# Minibinder substitutions against a plant glucosyltransferase

The target is a putative anthocyanidin 3-O-glucoside 2''-O-glucosyltransferase from fabids.

Target sequence: MSDQTPHIALYTWFAMGHLTAYLHISNKLAERGHKISFLPLKTQSKLQHYNLHPHLITFIPLDVPRVDGLPLGTETTADIPLSLGSLLATAMDLTRPQIEQYLLKLKPDFVFFDFSNWLPDLLRQLGN

Starting binder sequence: FSKGNIEIEVVKQTSPDAYASEVNGPRLFQLASGPIFISDDPDGNLIIRVADADDPDDIVYKLRIRQIN

Predicted complex (target, then binder):
């Protein structure tokens, strides 16, 4: 029998508090047998220590695009003063092409997200 | 659309952020932004509570996640 496990993707704001909370949600979903695609950032490898279900939860790290005024290598709010938060938000919006490619490849059944108001439109385009 | 058996019930929502996106595509669940606390209820449902520092009321999502036999 070729039953397929439901697949859930999680995509959250680039803050360590959000990333750790969404990983915890991922662990709870994986406890229930779901396959998870969790989308963190490339230098956040320490988050793997909190992955309780490595056979079900796949990390798919995002590249943070360059934005004028945002220091090179910035990934999360912890890397910058609060005054640069809007530039990080712009950088997250610029991940839209990466998100599109990953969603086309992964074709999850559900997506849990916050923050990014463009994501509903993207998912409508991909769901046709 | 979905090959999954996931059923989600929002128990308390003070934000319009949780919604389904398409019948024939992935369902989209936008959670409120803020500190998140995760637990299980006695029936095995997943409880996601999102705190707002300026509001005594948390937003509570109750997810009944079921597998089709």
């Amino acid at each position: 029998m070729s039953d397929q496990t439901p697949h859930i993707a999680l995509y959250t704001w680039f803050a360590m508090g959000h990333l750790t909370a969404y990983l915890h949600i991922s662990n709870k979903l994986a406890e229930r047998g779901h396959k998870i695609s969790f989308l963190p950032l490339k230098t956040q490898s320490k988050l793997q220590h909190y992955n309780l279900h490595p056979h079900l939860i796949t990390f798919i790290p995002l590249d943070v695009p360059r934005v004028d005024g945002l220091p090179l290598g910035t990934e999360t709010t912890a890397d910058i003063p609060l005054s640069l938060g809007s530039l990080l938000a712009t950088a997250m919006d610029l991940t839209r092409p990466q998100i599109e490619q990953y969603l086309l490849k992964l074709k999850p059944d559900f997506v849990f997200f916050d923050f990014s108001n463009w994501l509903p439109d993207l998912l409508r385009q991909l769901g046709n | 659309f979905s090959k999954g058996n996931i059923e989600i019930e929002v128990v308390k929502q003070t934000s319009p952020d949780a919604y389904a996106s398409e019948v024939n595509g992935p369902r989209l669940f936008q959670l409120a932004s803020g500190p998140i606390f995760i637990s299980d209820d006695p029936d095995g449902n997943l409880i996601i509570r999102v705190a707002d520092a300026d509001d005594p009321d948390d937003i509570v999502y109750k997810l009944r996640i079921r597998q089709i036999n």

All structures and binding outcomes here are computed predictions, not measurements.

## I38->Y and L63->H

The starting binder is the first incumbent, the design to beat. Its I38, on strand 5, rests against target helix residues H24, I25 and K28, and its L63, on strand 7, meets target F112. True or false: would I38->Y with L63->H be predicted to outperform it?

False, the variant is predicted to underperform and is dropped. It cannot be placed reliably on the target. A bulkier, more polar ring may fit poorly at either site.

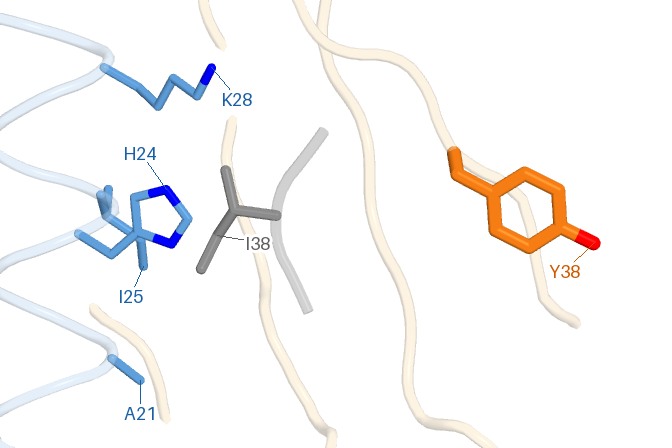
I38->Y overlaid on the earlier pose, with the old side chain gray, the new one orange and target A21, H24, I25 and K28 blue. These views use one predicted model apiece and draw its polar contacts as dashes; the text follows the consensus of the predictions, so the two can differ.

## D40->E

Binder D40, on strand 5, forms salt bridges with target K28 and R32, close to the target's like-charged E31. Is the D40->E variant predicted to be the better binder?

No, it is predicted to be worse, and the incumbent stays. No dependable pose emerges, but since the charge is unchanged, the extra length is the likely problem.

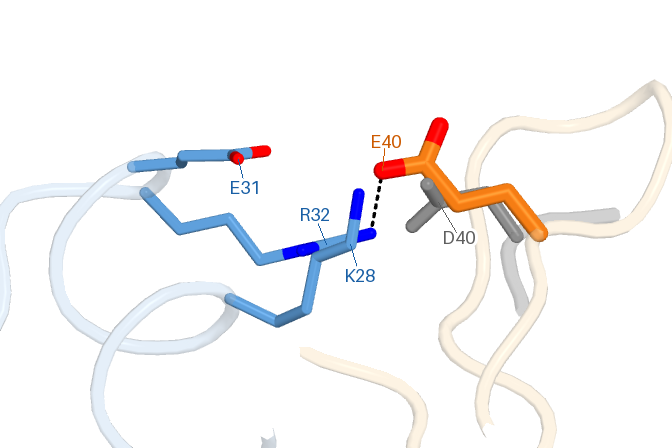
D40->E beside target K28, E31 and R32.

## I38->Q

This step changes only binder I38, which lies against target H24, I25 and K28. Is I38->Q likely to gain or lose affinity?

It is predicted to lose affinity and is set aside. Its placement is uncertain, but a polar amide probably substitutes poorly for hydrocarbon against this helix.

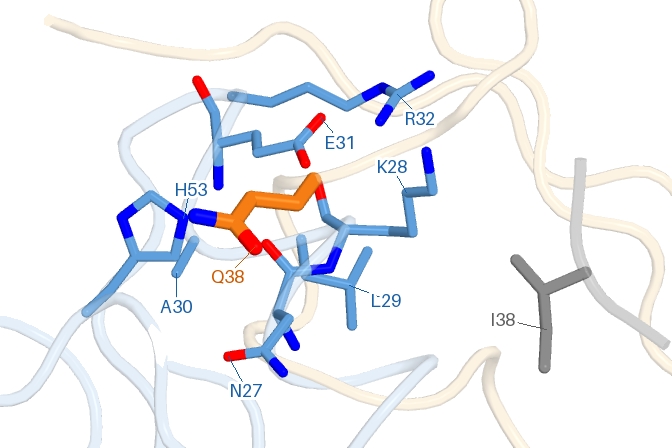
I38->Q overlaid on the earlier pose, with target residues including K28, E31 and R32.

## I6->L and P26->V

Binder I6, on strand 2, sits among target P6, I8, H34 and F110. Binder P26, on strand 4, touches target P108, V111 and L123. With I6->L and P26->V, does the modelled binder hold on as well as before?

Yes, and it is predicted to hold far better, becoming the incumbent. L6 keeps the same neighbours, while V26 keeps target V111 and L123. Binder K3 gains a salt bridge to target D109 and contact with F110, and binder N5 forms a backbone hydrogen bond with target Q4. Leucine may fit its pocket better, and valine suits a strand better than proline, but their contributions cannot be separated.

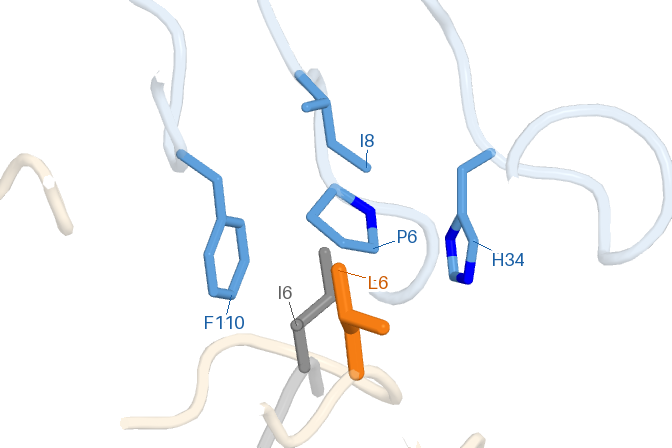
I6->L among target P6, I8, H34 and F110.

## F29->D

Binder F29, on strand 4, lies against target F110 and F112, and its backbone hydrogen-bonds to target V111 and F113. Should we expect F29->D to leave binding intact or change it?

Expect a large change for the worse, so F29 stays. The pose shifts, D29 only grazes target D114 and F115, and binder K3 loses its salt bridge. Burying a charge against aromatic rings is costly, which probably undoes the strand pairing here.

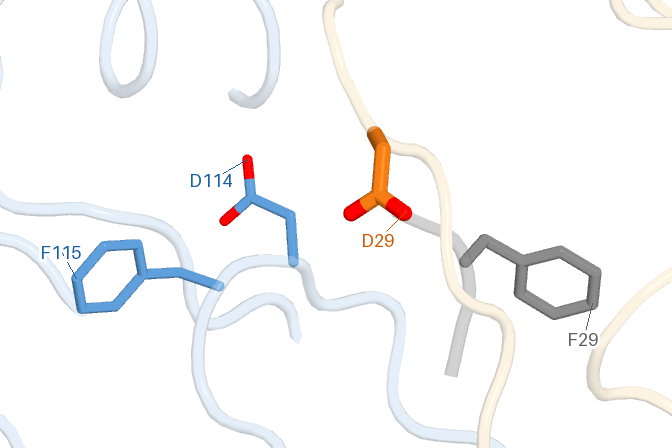
F29->D near target D114 and F115, with the old binder overlaid on the new pose.

## L6->V and Q30->V

Binder L6 contacts target P6, I8, H34 and F110. Binder Q30, on strand 4, touches target F113 and hydrogen-bonds to N117. True or false: would L6->V with Q30->V beat the incumbent in predicted binding?

False, the pair falls far behind and is discarded. V6 no longer reaches target I8, and V30 keeps target F113 but loses the hydrogen bond. An underfilled pocket, the missing bond or both may be responsible.

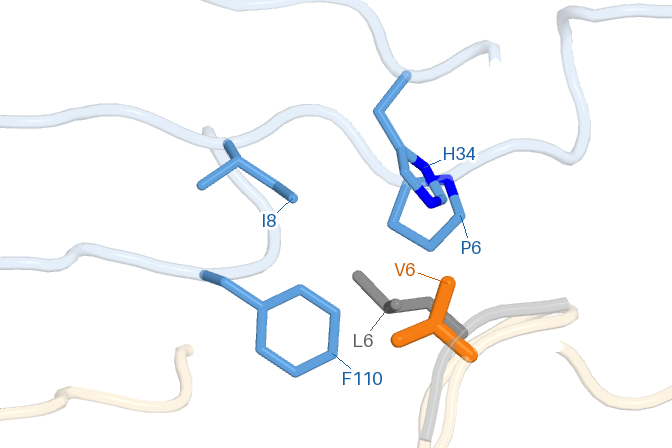
L6->V among target P6, I8, H34 and F110.

## L6->M and L31->R

Binder L6 occupies that same pocket, while binder L31, on strand 4, touches target Y22 and pairs its backbone with target F113. Is the variant with L6->M and L31->R predicted to be the better binder?

No, it is predicted to be far worse, and both leucines stay. M6 keeps the pocket contacts, but R31 finds no stable partner, the pose moves, and binder V26 leaves target V111 and L123. A long, charged arginine at a hydrophobic site is the likelier cause, though it is not tested alone.

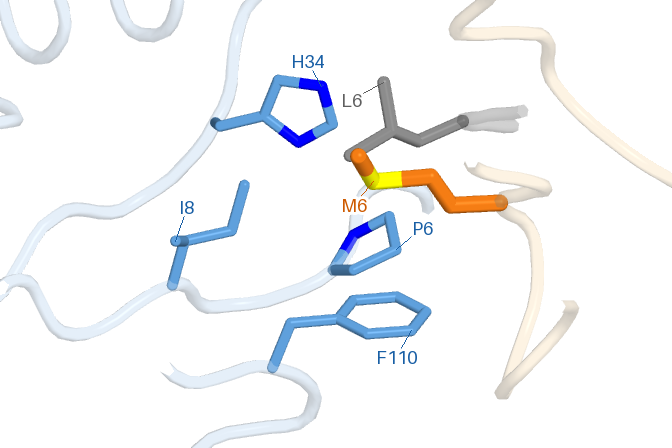
L6->M among target P6, I8, H34 and F110.

## Q67->N

Binder Q67, on strand 7, hydrogen-bonds to target H34 and the backbone of target R32. Is Q67->N likely to gain or lose affinity?

It is predicted to gain affinity and becomes the incumbent. N67 makes the same bonds, while binder N5 and Q30 lose theirs to target Q4 and N117. The contacts do not explain the gain, though a shorter side chain may give up less freedom on binding.

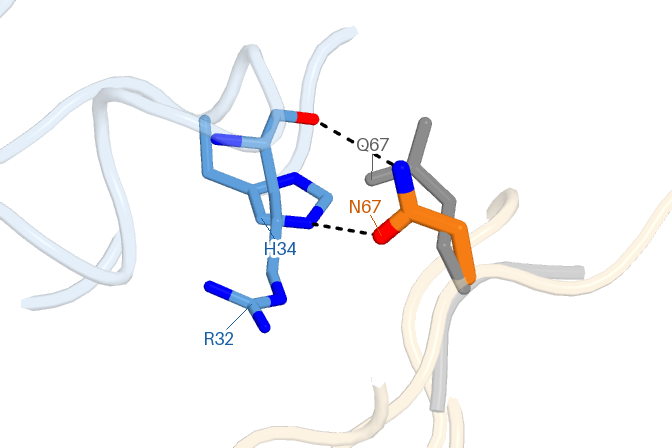
Q67->N beside target R32 and H34.

## Y19->W and Y61->F

Binder Y19, on strand 3, only brushes target F113 and P120, and binder Y61, on strand 7, has no consistent target contact. With Y19->W and Y61->F, does the modelled binder still hold on as well?

Yes, it is predicted to hold even better, and both substitutions carry forward. W19 settles against target F113 and P120, while F61 remains without a lasting contact. The larger ring may cover that patch better, but an indirect effect of F61 is also possible.

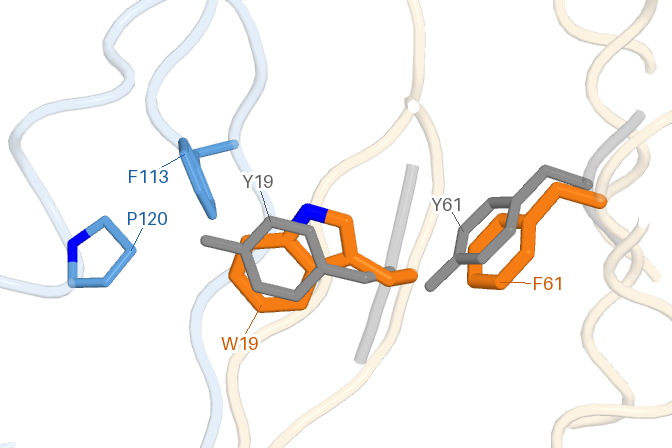
Y19->W and Y61->F, with target F113 and P120.

## N24->L and N67->K

Binder N24, in a loop, hydrogen-bonds to the backbone of target L123 and touches G127. Binder N67 bonds to target R32 and H34. Should we expect N24->L with N67->K to preserve binding or change it?

Predicted binding becomes far worse, so the incumbent stands. L24 has no stable target partner, K67 merely skims target D3 and Q4, and binder W19 loses its packing. Both asparagines' hydrogen bonds disappear, and either loss could loosen the interface.

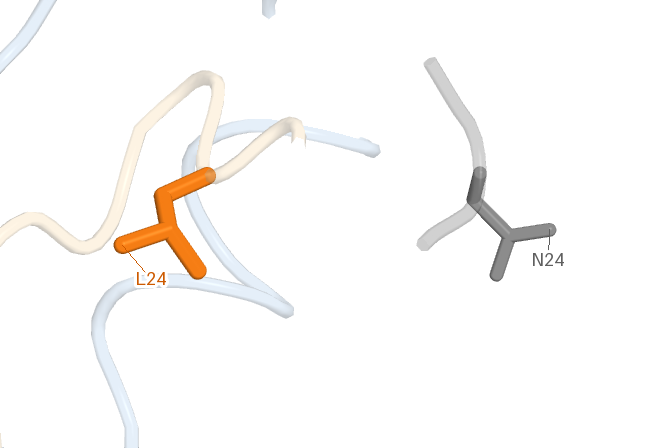
N24->L with the old binder overlaid on the new pose and no target residue near enough to draw.

## L28->F and I48->W

Binder L28, on strand 4, nestles among target V111, F113, L119, P120 and L123. Binder I48, on strand 6, touches target I25. True or false: would L28->F with I48->W be predicted to outperform the incumbent?

False, the pair is predicted to underperform and is not kept. F28 loses target V111 and L119. W48 adds target Y22 and F112, but binder L31 loses its contact with Y22. One or both rings may crowd an already filled interface.

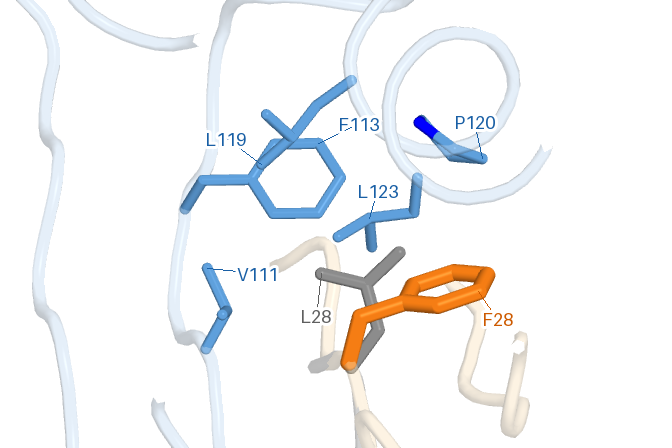
L28->F among target V111, F113, L119, P120 and L123.

## V26->P and R27->L

On strand 4, binder V26 touches target V111 and L123, while binder R27 lies against target F110 and forms backbone bonds with D109 and V111. Is the variant with V26->P and R27->L predicted to bind better?

No, it is predicted to be far worse and is dropped. L27 keeps those contacts and P26 even adds target D109 and F110, but binder K3 loses its salt bridge and binder N24 its hydrogen bond. Proline may distort the strand, or removing a positive charge near target D109 may hurt.

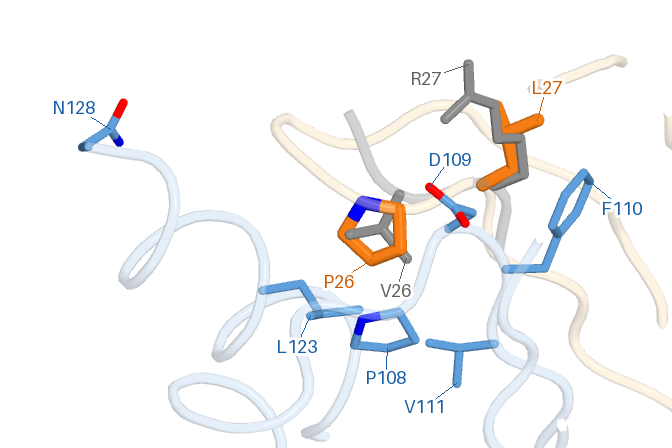
V26->P and R27->L, with target residues including D109, F110, V111 and L123.

## W19->V

Binder W19 covers target F113 and P120. Is W19->V likely to gain or lose affinity?

Likely neither: predicted affinity holds, and the incumbent keeps W19. V19 makes no lasting target contact, while binder Q30 gains hydrogen bonds to target N117 and the backbone of D114. Either these compensate or the tryptophan's packing contributes little.

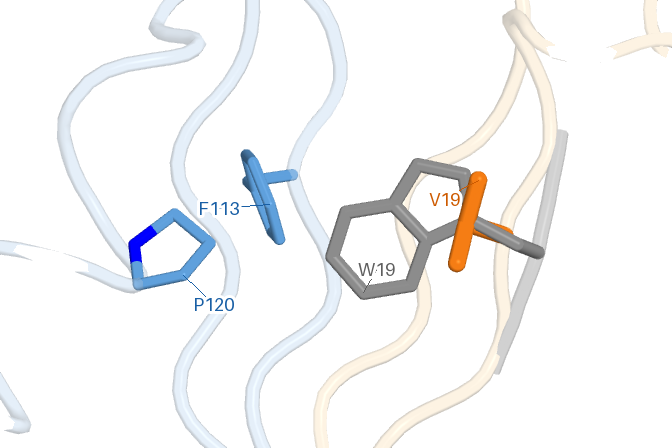
W19->V beside target F113 and P120.

## K3->T and L31->A

Binder K3, on strand 1, forms a salt bridge with target D109 and touches F110. Binder L31 contacts target Y22 and F112 and pairs with the F113 backbone. With K3->T and L31->A, does the modelled binder hold on as well as before?

No, its predicted hold is far weaker, and neither substitution is kept. T3 touches only target P6, A31 disengages, and binder L63 loses target F112. The missing salt bridge and the gap left by alanine are both plausible causes.

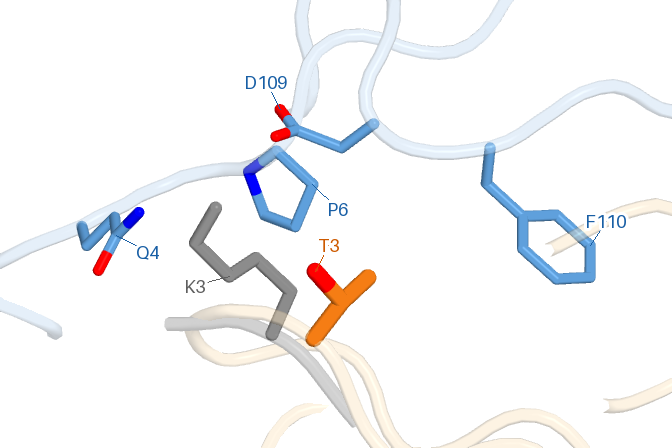
K3->T near target Q4, P6, D109 and F110.

## N24->L and D40->E

Binder N24 bonds to the backbone of target L123 and touches G127, and binder D40 bridges target K28 and R32. Should we expect N24->L with D40->E to leave binding intact or change it?

Expect a change for the worse, leaving the incumbent in place. L24 touches target R124 and G127 without the hydrogen bond. E40 keeps both salt bridges but approaches target E31. Repulsion there would fit the earlier result for D40->E alone, though L24 may contribute.

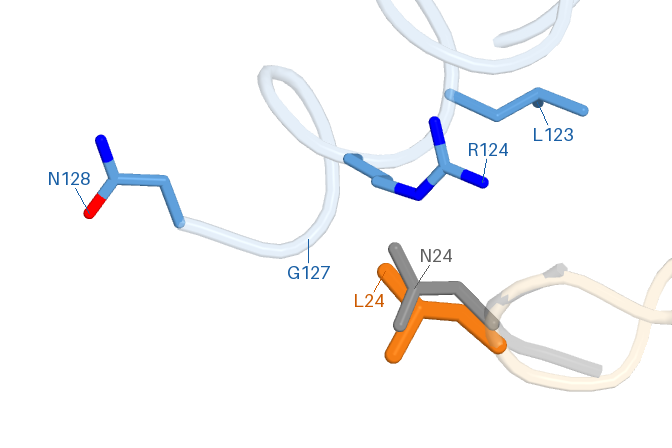
N24->L near target L123, R124, G127 and N128.

## L28->I and I38->V

Binder L28 contacts target V111, F113, L119, P120 and L123, and binder I38 now touches target H24 and I25. True or false: would L28->I with I38->V outperform the incumbent in predicted binding?

False, the two roughly tie, and the incumbent stays. I28 loses only target L119, and V38 trades target I25 for K28. Both sites seem to tolerate a similar branched, nonpolar side chain.

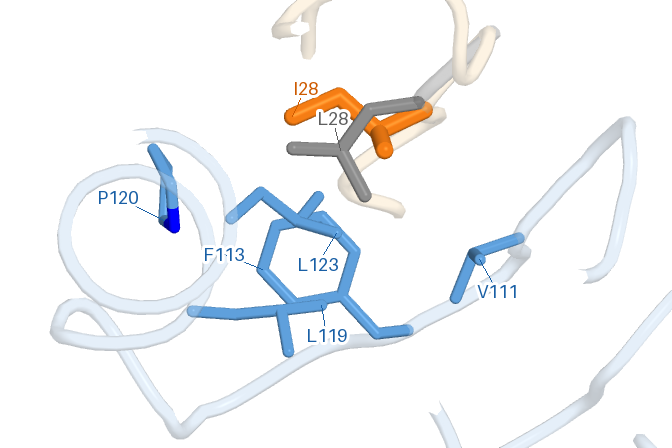
L28->I among target V111, F113, L119, P120 and L123.

## What the predictions favor

The best design carries I6->L, Y19->W, P26->V, Y61->F and Q67->N. It is predicted to bind far better than the start, with a confidently modelled interface.

Its sequence is: FSKGNLEIEVVKQTSPDAWASEVNGVRLFQLASGPIFISDDPDGNLIIRVADADDPDDIVFKLRIRNIN

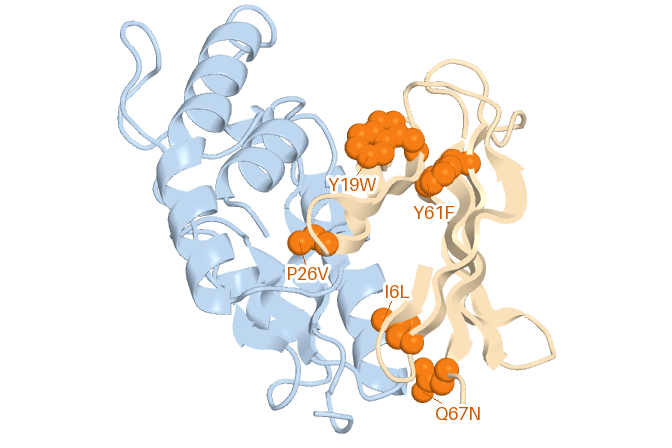
The whole final complex, with the target pale blue, the binder pale orange and side chains that differ from the start as orange spheres.

The predictions favor a binder whose strand 4 pairs with the target backbone from D109 to F113 and surrounds that pairing with hydrophobic side chains. Binder F29 has the most direct support, while paired substitutions point to valine at 26, leucine or isoleucine at 28, and leucine at 31 and in the pocket at 6.

Against the target helix, the favored binder has a branched, nonpolar residue at 38 and a short aspartate at 40 for target K28 and R32. At the edges, asparagine is preferred to glutamine at 67, and binder K3 and N24 appear worth keeping for their polar contacts. Position 19 accepts tryptophan or valine.

The predictions disfavor aspartate at 29, glutamine at 38 and glutamate at 40. Less directly, they caution against proline at 26, arginine or alanine at 31, and large rings at 28 and 48 together.